Edits to a nanobody directed at a thioredoxin domain-containing protein

The target was a thioredoxin domain-containing protein from Cystobacterineae.

Target sequence: MAVVSLDSRSFGPTLGRPGTLLIDWWARWCSPCRIFGPVFEGMAERYPDITFARVEVNGQPELVEVMGVQVLPTLMVFRDGFLLLHHVGVLLEPMLEDVIRQALALDMDEVRRKLAEYRASQARVRVGLHGV

Starting nanobody, numbered sequentially along the chain: QVQLVESGGGLVQAGGSLKVSCAASGRSISFTPMAWFRQAPGKEREFVSGIDSNGNTKYADSVKGRFTISRDNTKNTVSLQMDSLKPEDTAVYYCAAHLLLSGEYYRVSDLDYWGQGTQVTVSS

In silico complex, binder last:
């Protein structure tokens, strides 16, 4: 599949889809992004069942701020809306494929179960963290 | 599932060195946030050192400059080299892993998988 470009309107709906999503955060002025971009595009062709997307940071300052992107390139990996990896820097093809394989191998039932246990634990500590 | 097994603990004299290792099975840990915690008798489990998915490391102030965390992806292990050991370093040392490939690792509640621990005893 071709790499899709995301903006503030398409970001939320894309993130909300079930399945695996990889996001390359990049800029035209970012020299290392020129190394990572072709690797990312090549991997997208090899994994057609994964959504590969890009966010060009100069056009998306609100997304950059909300998602905490500080250094480029940044790779984010999601499964079923859960952020699995926030990686800063270039990944060459063997390492990017290793990331993908590990993300696909995670037991999402275990991830959901652990999150539910965490939410229950946090409900008991609700008072001190909700101030405005 | 991830299983973590610590080894390399023992008795060492103050000023000595010791290396503890954590073997992981069930999953590759090459991008997994990993940490070492320790627990002295009658005390709470406390953060010692961690390594994130990017390979960046953190250390508790009490061990900074004396301890070195490393990850060996070919052996699927994380190790803690402990130099200039002090009696106050005496504790059970636990290896811990994050469920995800990214996340914080300096609080007990940040980690999802725990080993059974290895005893380190530093005599004066």
């Amino acid at each position: 599949m071709a790499v899709v470009s995301l903006d503030s309107r398409s970001f939320g709906p894309t993130l909300g889809r079930p399945g695996t999503l990889l996001i390359d955060w990049w800029a035209r002025w970012c020299s290392p992004c020129r190394i990572f971009g072709p690797v990312f595009e090549g991997m997208a062709e090899r994994y057609p069942d994964i959504t590969f997307a890009r966010v060009e940071v100069n056009g998306q300052p609100e997304l950059v701020e909300v998602m905490g992107v500080q250094v480029l390139p940044t790779l984010m990996v999601f499964r079923d809306g859960f952020l699995l990896l926030h990686h800063v820097g270039v990944l060459l093809e063997p390492m990017l494929e290793d990331v993908i394989r590990q993300a696909l191998a995670l037991d999402m039932d275990e991830v959901r179960r652990k999150l539910a246990e965490y939410r229950a634990s946090q409900a008991r500590v609700r008072v001190g963290l909700h101030g405005v | 599932q991830v299983q973590l097994v610590e080894s390399g603990g023992g008795l060492v004299q103050a000023g000595g060195s010791l290396k503890v290792s954590c073997a992981a099975s069930g999953r590759s840990i090459s991008f997994t946030p990993m940490a070492w915690f320790r627990q002295a008798p009658g005390k709470e489990r406390e953060f010692v050192s961690g390594i994130d998915s990017n390979g960046n490391t953190k250390y508790a102030d009490s061990v900074k400059g004396r301890f070195t965390i490393s990850r060996d992806n070919t052996k699927n292990t994380v190790s803690l080299q402990m130099d200039s050991l002090k009696p106050e370093d005496t504790a059970v040392y636990y290896c811990a892993a994050h469920l995800l490939l990214s996340g914080e690792y300096y609080r007990v509640s940040d980690l999802d998988y725990w080993g059974q621990g290895t005893q380190v005893t530093v005599s004066s």

Every statement about binding rested on a prediction, with structures and outcomes alike computed rather than measured.

(1) The first variant, N54H+L100W, replaced Asn54 in CDR2, which hydrogen-bonded to target His87 and the backbone of Val88, and Leu100 in CDR3, which rested against target Val111. It scored far below the starting design, which remained the reference, meaning the best design so far. The variant could not be placed reliably on the target, so its contacts offered no explanation.

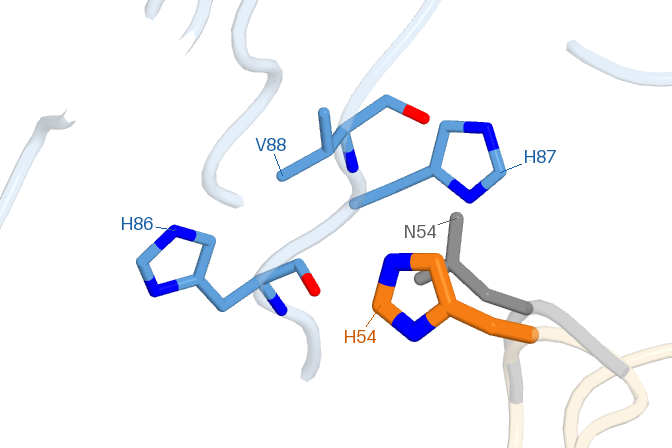
N54H beside target His86, His87 and Val88, with the old side chain in gray, the new one in orange and target residues in blue. Dashes in these pictures mark polar contacts in a single prediction; a bond that most other predictions lack is treated as absent in the text.

(2) L100F+L101Y made two adjacent CDR3 residues aromatic. Leu100 had touched target Val111, while Leu101 had lain against target Leu85 and Gln102 and shared a backbone hydrogen bond with Leu84. The pair scored far below the reference. Both rings reached target Leu84, but the pose shifted, and binder Ser28 and Ser30 lost hydrogen bonds to target Gln102 and Asp98, respectively. The rigid rings may have been too bulky to fit without displacing CDR1.

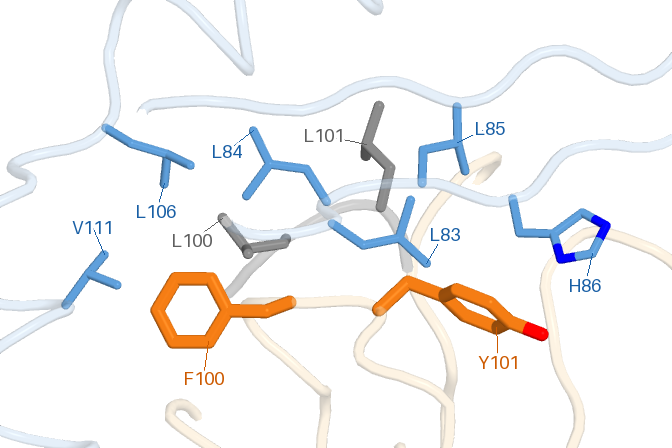
L100F+L101Y near target Leu84, Leu85, Leu106 and Val111, with the old binder laid onto the new pose.

(3) In S28D+L101M, the edited residues were Ser28 in CDR1, hydrogen-bonded to target Gln102, and again Leu101, beside target Leu85 and Gln102. This variant scored above the reference and replaced it. Asp28 kept the bond to Gln102. Met101 preserved the backbone pairing with target Leu84 and additionally reached Val99, Ala103 and Leu106. A flexible, unbranched side chain probably suited this largely hydrophobic space between strand and helix better than leucine or tyrosine, although the two edits were not tested apart.

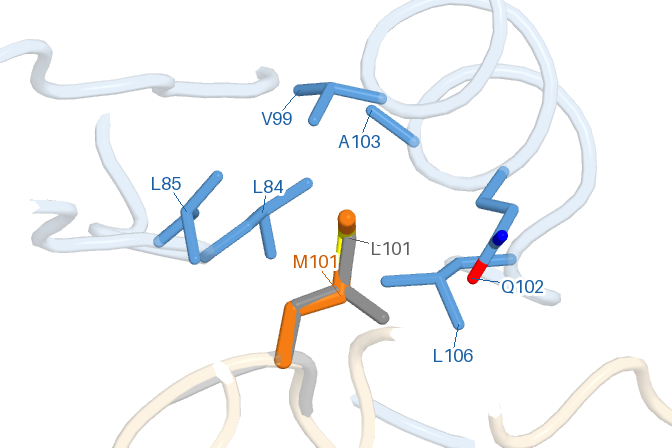
L101M among target Leu84, Leu85, Val99, Gln102, Ala103 and Leu106.

(4) L99F+Y113D altered binder Leu99, which contacted target Glu110, Val111 and Lys114, and binder Tyr113, which hydrogen-bonded to Glu110. The score fell far below that of the reference. Phe99 retained the leucine's partners, but Asp113 made no lasting contact, and CDR1 lost hydrogen bonds to target Gln102. Exchanging a hydrogen-bond donor for a negative charge near a glutamate was a plausible cause, though the larger residue at 99 may have contributed.

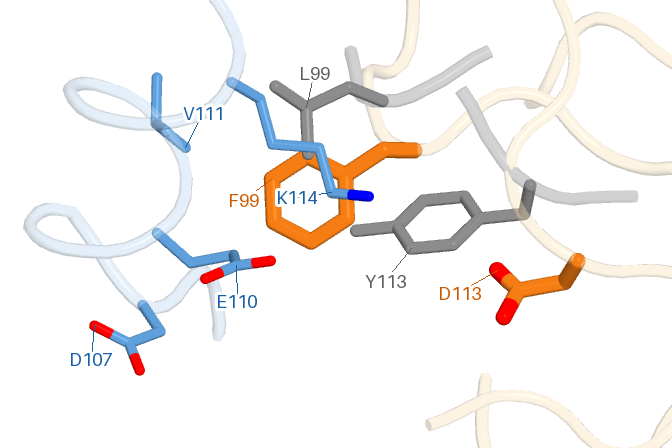
L99F+Y113D with target Asp107, Glu110, Val111 and Lys114.

(5) Next came S53T+S102Y. Binder Ser53 had only grazed target Leu85 and His86, whereas binder Ser102 had lain along the same strand, hydrogen-bonding to the backbones of Leu84 and His86. The variant scored far below the reference. Thr53 met target Leu85, and Tyr102 bonded to the backbone of target Leu83 in place of His86, while CDR1 lost side-chain bonds to target Gln102. The added bulk along the strand may have disturbed the fit elsewhere.

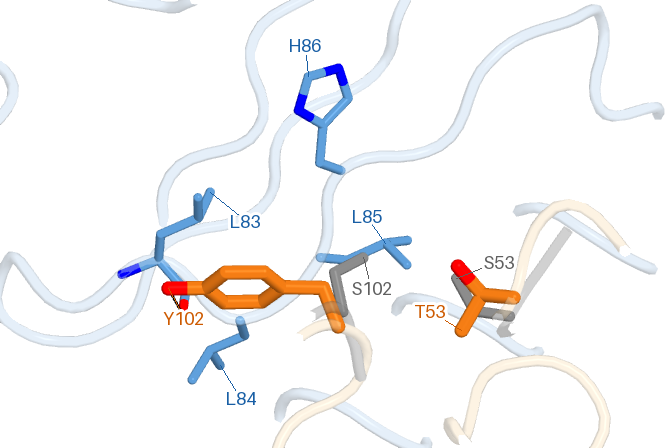
S53T+S102Y alongside target Leu83, Leu84, Leu85 and His86.

(6) L99H+S102T changed the binder's leucine against target Glu110, Val111 and Lys114, together with its serine bonded to target Leu84 and His86. It scored far below the reference and yielded no dependable pose. A polar ring on the helix or a branched residue against the strand could have been responsible, but there were no contacts from which to judge.

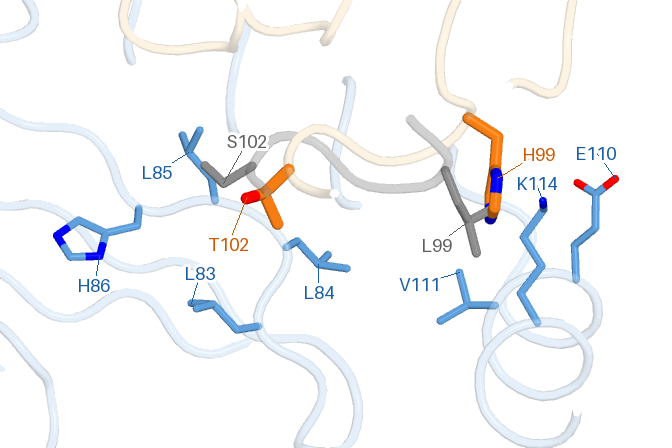
L99H+S102T with target Leu84, His86, Glu110, Val111 and Lys114.

(7) N54R+L100I replaced binder Asn54, bonded to target His87 and Val88, and binder Leu100, next to target Val111. The resulting score lay far below that of the reference. Arg54 kept the bond to the Val88 backbone but lost the one to His87, and Ile100 added contact with target Leu84. Binder Leu99 also parted from target Glu110. Since the histidine variant had also fared poorly, a compact amide may have suited position 54, but both replacements were paired with an edit at 100.

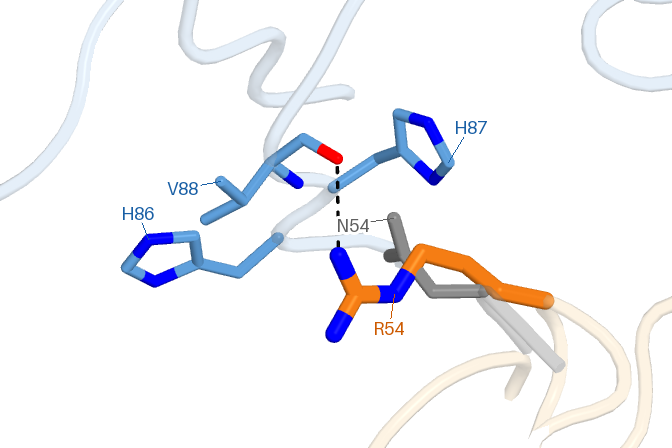
N54R next to target His86, His87 and Val88.

(8) The single edit S30R removed a CDR1 serine that hydrogen-bonded to target Gln102. Scoring above the reference, this variant was carried forward. Arg30 lay against target Met95 and formed a salt bridge with Asp98, while the backbones of binder Asp28 and Phe31 now bonded to target Gln102. The gain belonged to this edit alone, and most likely arose because the long, positive side chain could pair with the acidic residue on the helix.

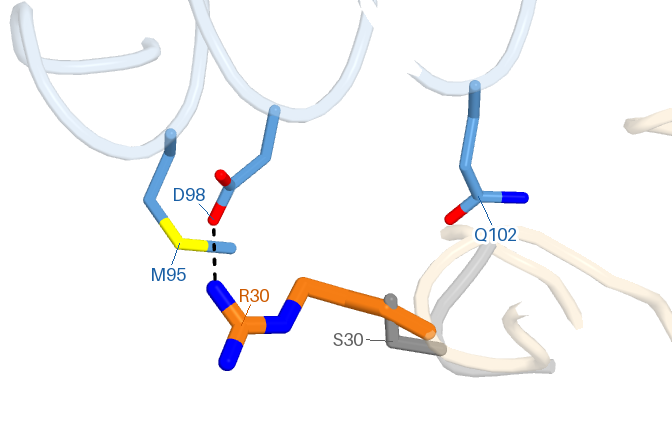
S30R facing target Met95, Asp98 and Gln102.

(9) H98S+E104Y changed two CDR3 residues that had no persistent contact with the target. The variant scored below the reference. Binder Ser98 and Tyr104 merely brushed target Lys114 and Tyr118, respectively, and binder Met101 lost its backbone bond to target Leu84. One or both original residues may have helped to shape the loop for pairing with the strand.

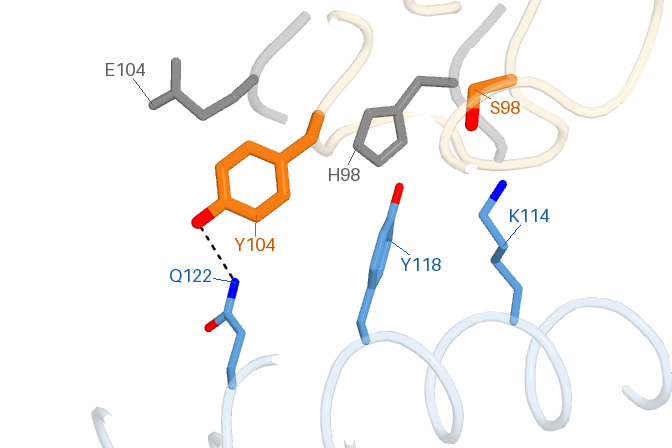
H98S+E104Y near target Lys114, Tyr118 and Gln122.

(10) R30H+Y113N exchanged binder Arg30, the salt-bridge partner of target Asp98, and binder Tyr113, the hydrogen-bond partner of target Glu110. Together the edits scored far below the reference. His30 touched only target Met95, and Asn113 found no stable partner. The shorter side chains apparently could not reach the two acidic residues, although the cost of each loss could not be separated.

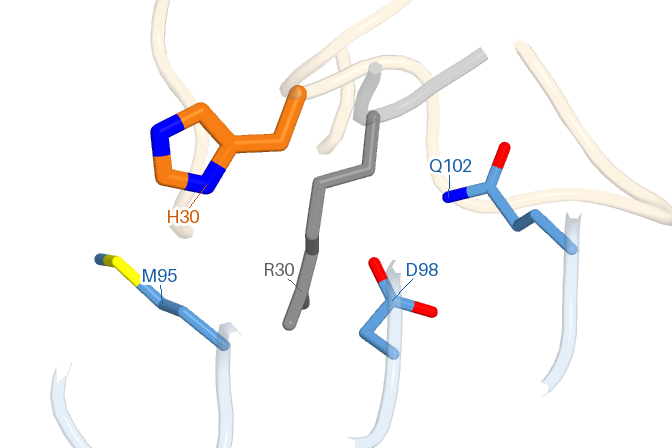
R30H beside target Met95, Asp98 and Gln102.

(11) In S102V+Y113W, the binder's serine had been bonded to the backbones of target Leu84 and His86, and its tyrosine to target Glu110. This combination also scored far below the reference. Val102 kept the Leu84 pairing and touched more of the strand but lost the His86 bond, while Trp113 only skimmed Glu110. Each edit removed a hydroxyl group, and the extra nonpolar surface seemingly did not compensate.

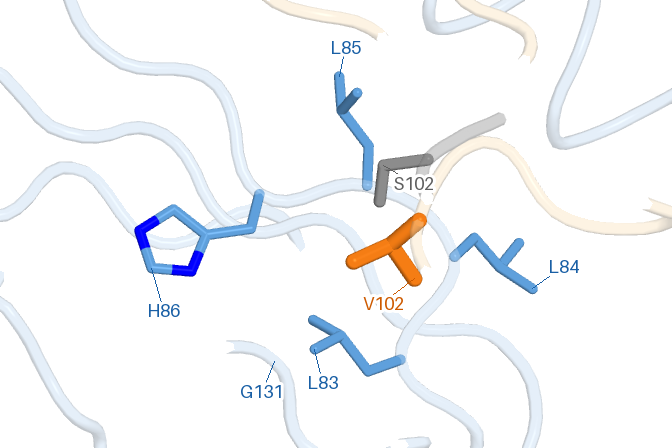
S102V with target Leu83, Leu84, Leu85 and His86.

(12) F31S+Y113T replaced two aromatic residues of the binder. Phe31 had covered target Met95, Asp98, Val99 and Gln102, and Tyr113 had bonded to target Glu110. The variant scored far below the reference, and its position on the target was left uncertain. Loss of the rings' broad contact with the helices was a reasonable inference, but no reliable structure supported it.

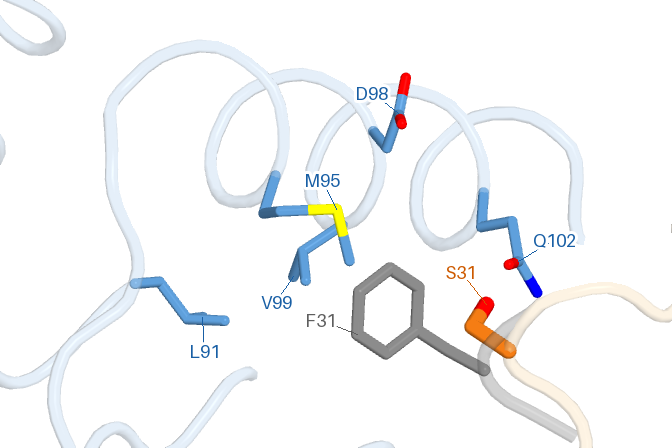
F31S near target Met95, Asp98, Val99 and Gln102, with the variant laid onto the earlier design's pose.

(13) S102D+D112Y edited binder Ser102, bonded to target Leu84 and His86, and binder Asp112, which in the reference formed a salt bridge with target Lys114. Its score was far below that of the reference. Asp102 retained the serine's contacts, while Tyr112 touched Lys114 without the charge pairing. The lost salt bridge, the cost of placing a charge beside the strand's leucines, or both could have accounted for the decline.

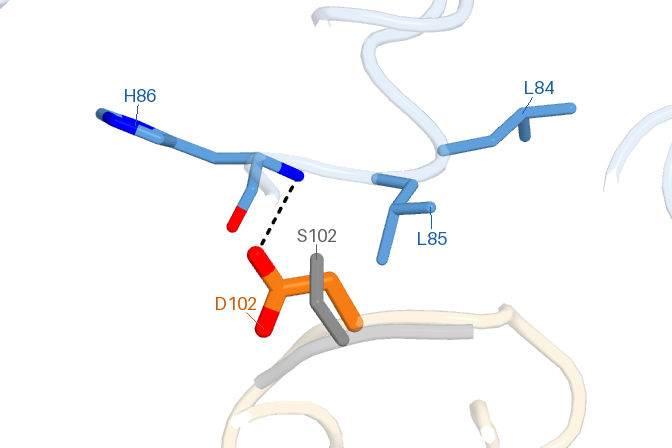
S102D against target Leu84, Leu85 and His86.

(14) S53N+Y106T altered binder Ser53, then in only faint contact with target Leu85 and His87, and binder Tyr106, which had no consistent target partner. The variant scored above the reference and took its place. Asn53 settled against target Leu85 and hydrogen-bonded to the His86 backbone, and binder Asn54 gained contact with target Val88. Thr106 remained uninvolved. The longer amide's reach to the strand was the likelier explanation, though an indirect effect of Y106T could not be excluded.

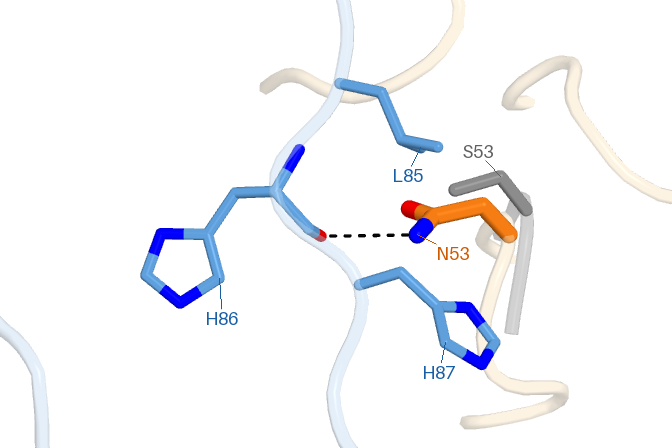
S53N alongside target Leu85, His86 and His87.

(15) R30F+L100I replaced the binder's arginine paired with target Asp98 and its leucine against target Val111. The variant scored far below the reference. Both interactions disappeared, with Phe30 touching target Met95 and Ile100 touching target Leu84 instead, and CDR1 lost hydrogen bonds to target Gln102. As with histidine at 30, the missing salt bridge probably mattered, but L100I had also appeared in an earlier low-scoring variant.

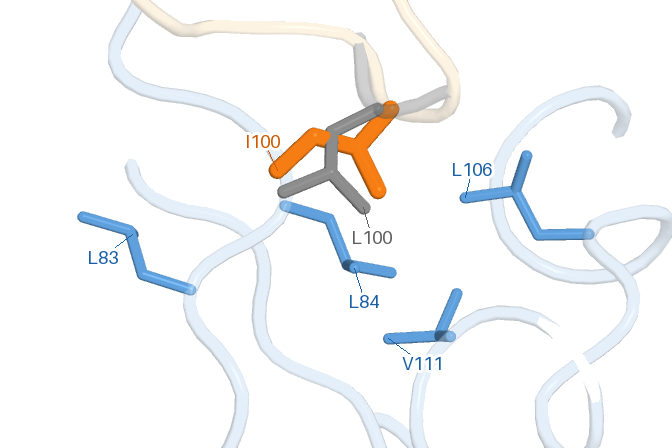
L100I among target Leu83, Leu84, Leu106 and Val111.

(16) N53H changed only the binder asparagine that lay against target Leu85 and bonded to the His86 backbone. It scored below the reference, which was retained. His53 still touched Leu85 but lacked the hydrogen bond, and neighbouring Asn54 lost its bond to the backbone of target Val88. This suggested that position 53 depended on the amide's hydrogen-bonding geometry, which serine, threonine and histidine had not reproduced.

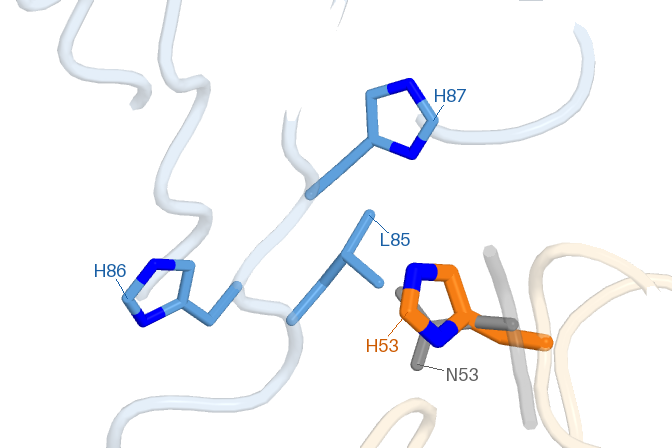
N53H next to target Leu85, His86 and His87.

The best design overall was variant 14, which carried S28D+S30R+S53N+L101M+Y106T. It scored far above the starting nanobody, and its interface was predicted with confidence.

Final sequence: QVQLVESGGGLVQAGGSLKVSCAASGRDIRFTPMAWFRQAPGKEREFVSGIDNNGNTKYADSVKGRFTISRDNTKNTVSLQMDSLKPEDTAVYYCAAHLLMSGEYTRVSDLDYWGQGTQVTVSS

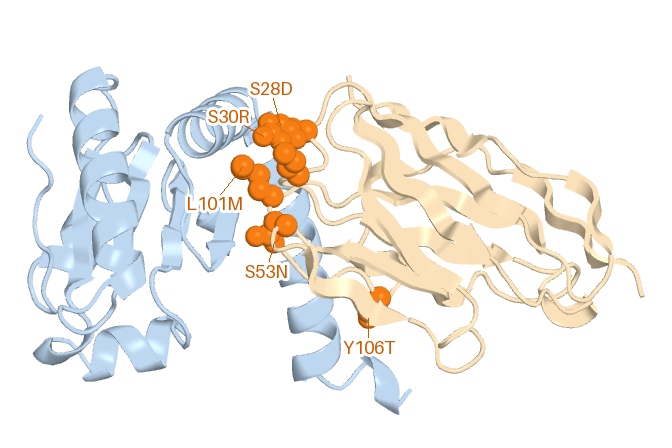
The final complex, with the target in pale blue, the binder in pale orange and side chains differing from the start as orange spheres.

Taken together, the predictions favored a binder that hydrogen-bonded along the target strand from Leu84 to Val88, using the backbone at positions 101 and 102, a small hydroxyl side chain at 102, and asparagines at 53 and 54. Beside that strand they favored hydrophobic residues of suitable shape: flexible Met101 reaching target Val99, Ala103 and Leu106, Phe31 over target Met95 and Val99, and Leu99 and Leu100 against target Val111. Polar pairs completed the modelled interface, joining binder Arg30 to target Asp98, binder Asp112 to target Lys114, and binder Tyr113 to target Glu110.

Only the preferences for Arg30 and Asn53 were isolated by single edits, and the rest were inferred from contacts and paired edits. Within that limit, the predictions argued against rings at binder positions 99 to 101, replacing Asn54 or Ser102, shrinking Phe31, and giving up either salt bridge or the hydrogen bond made by Tyr113.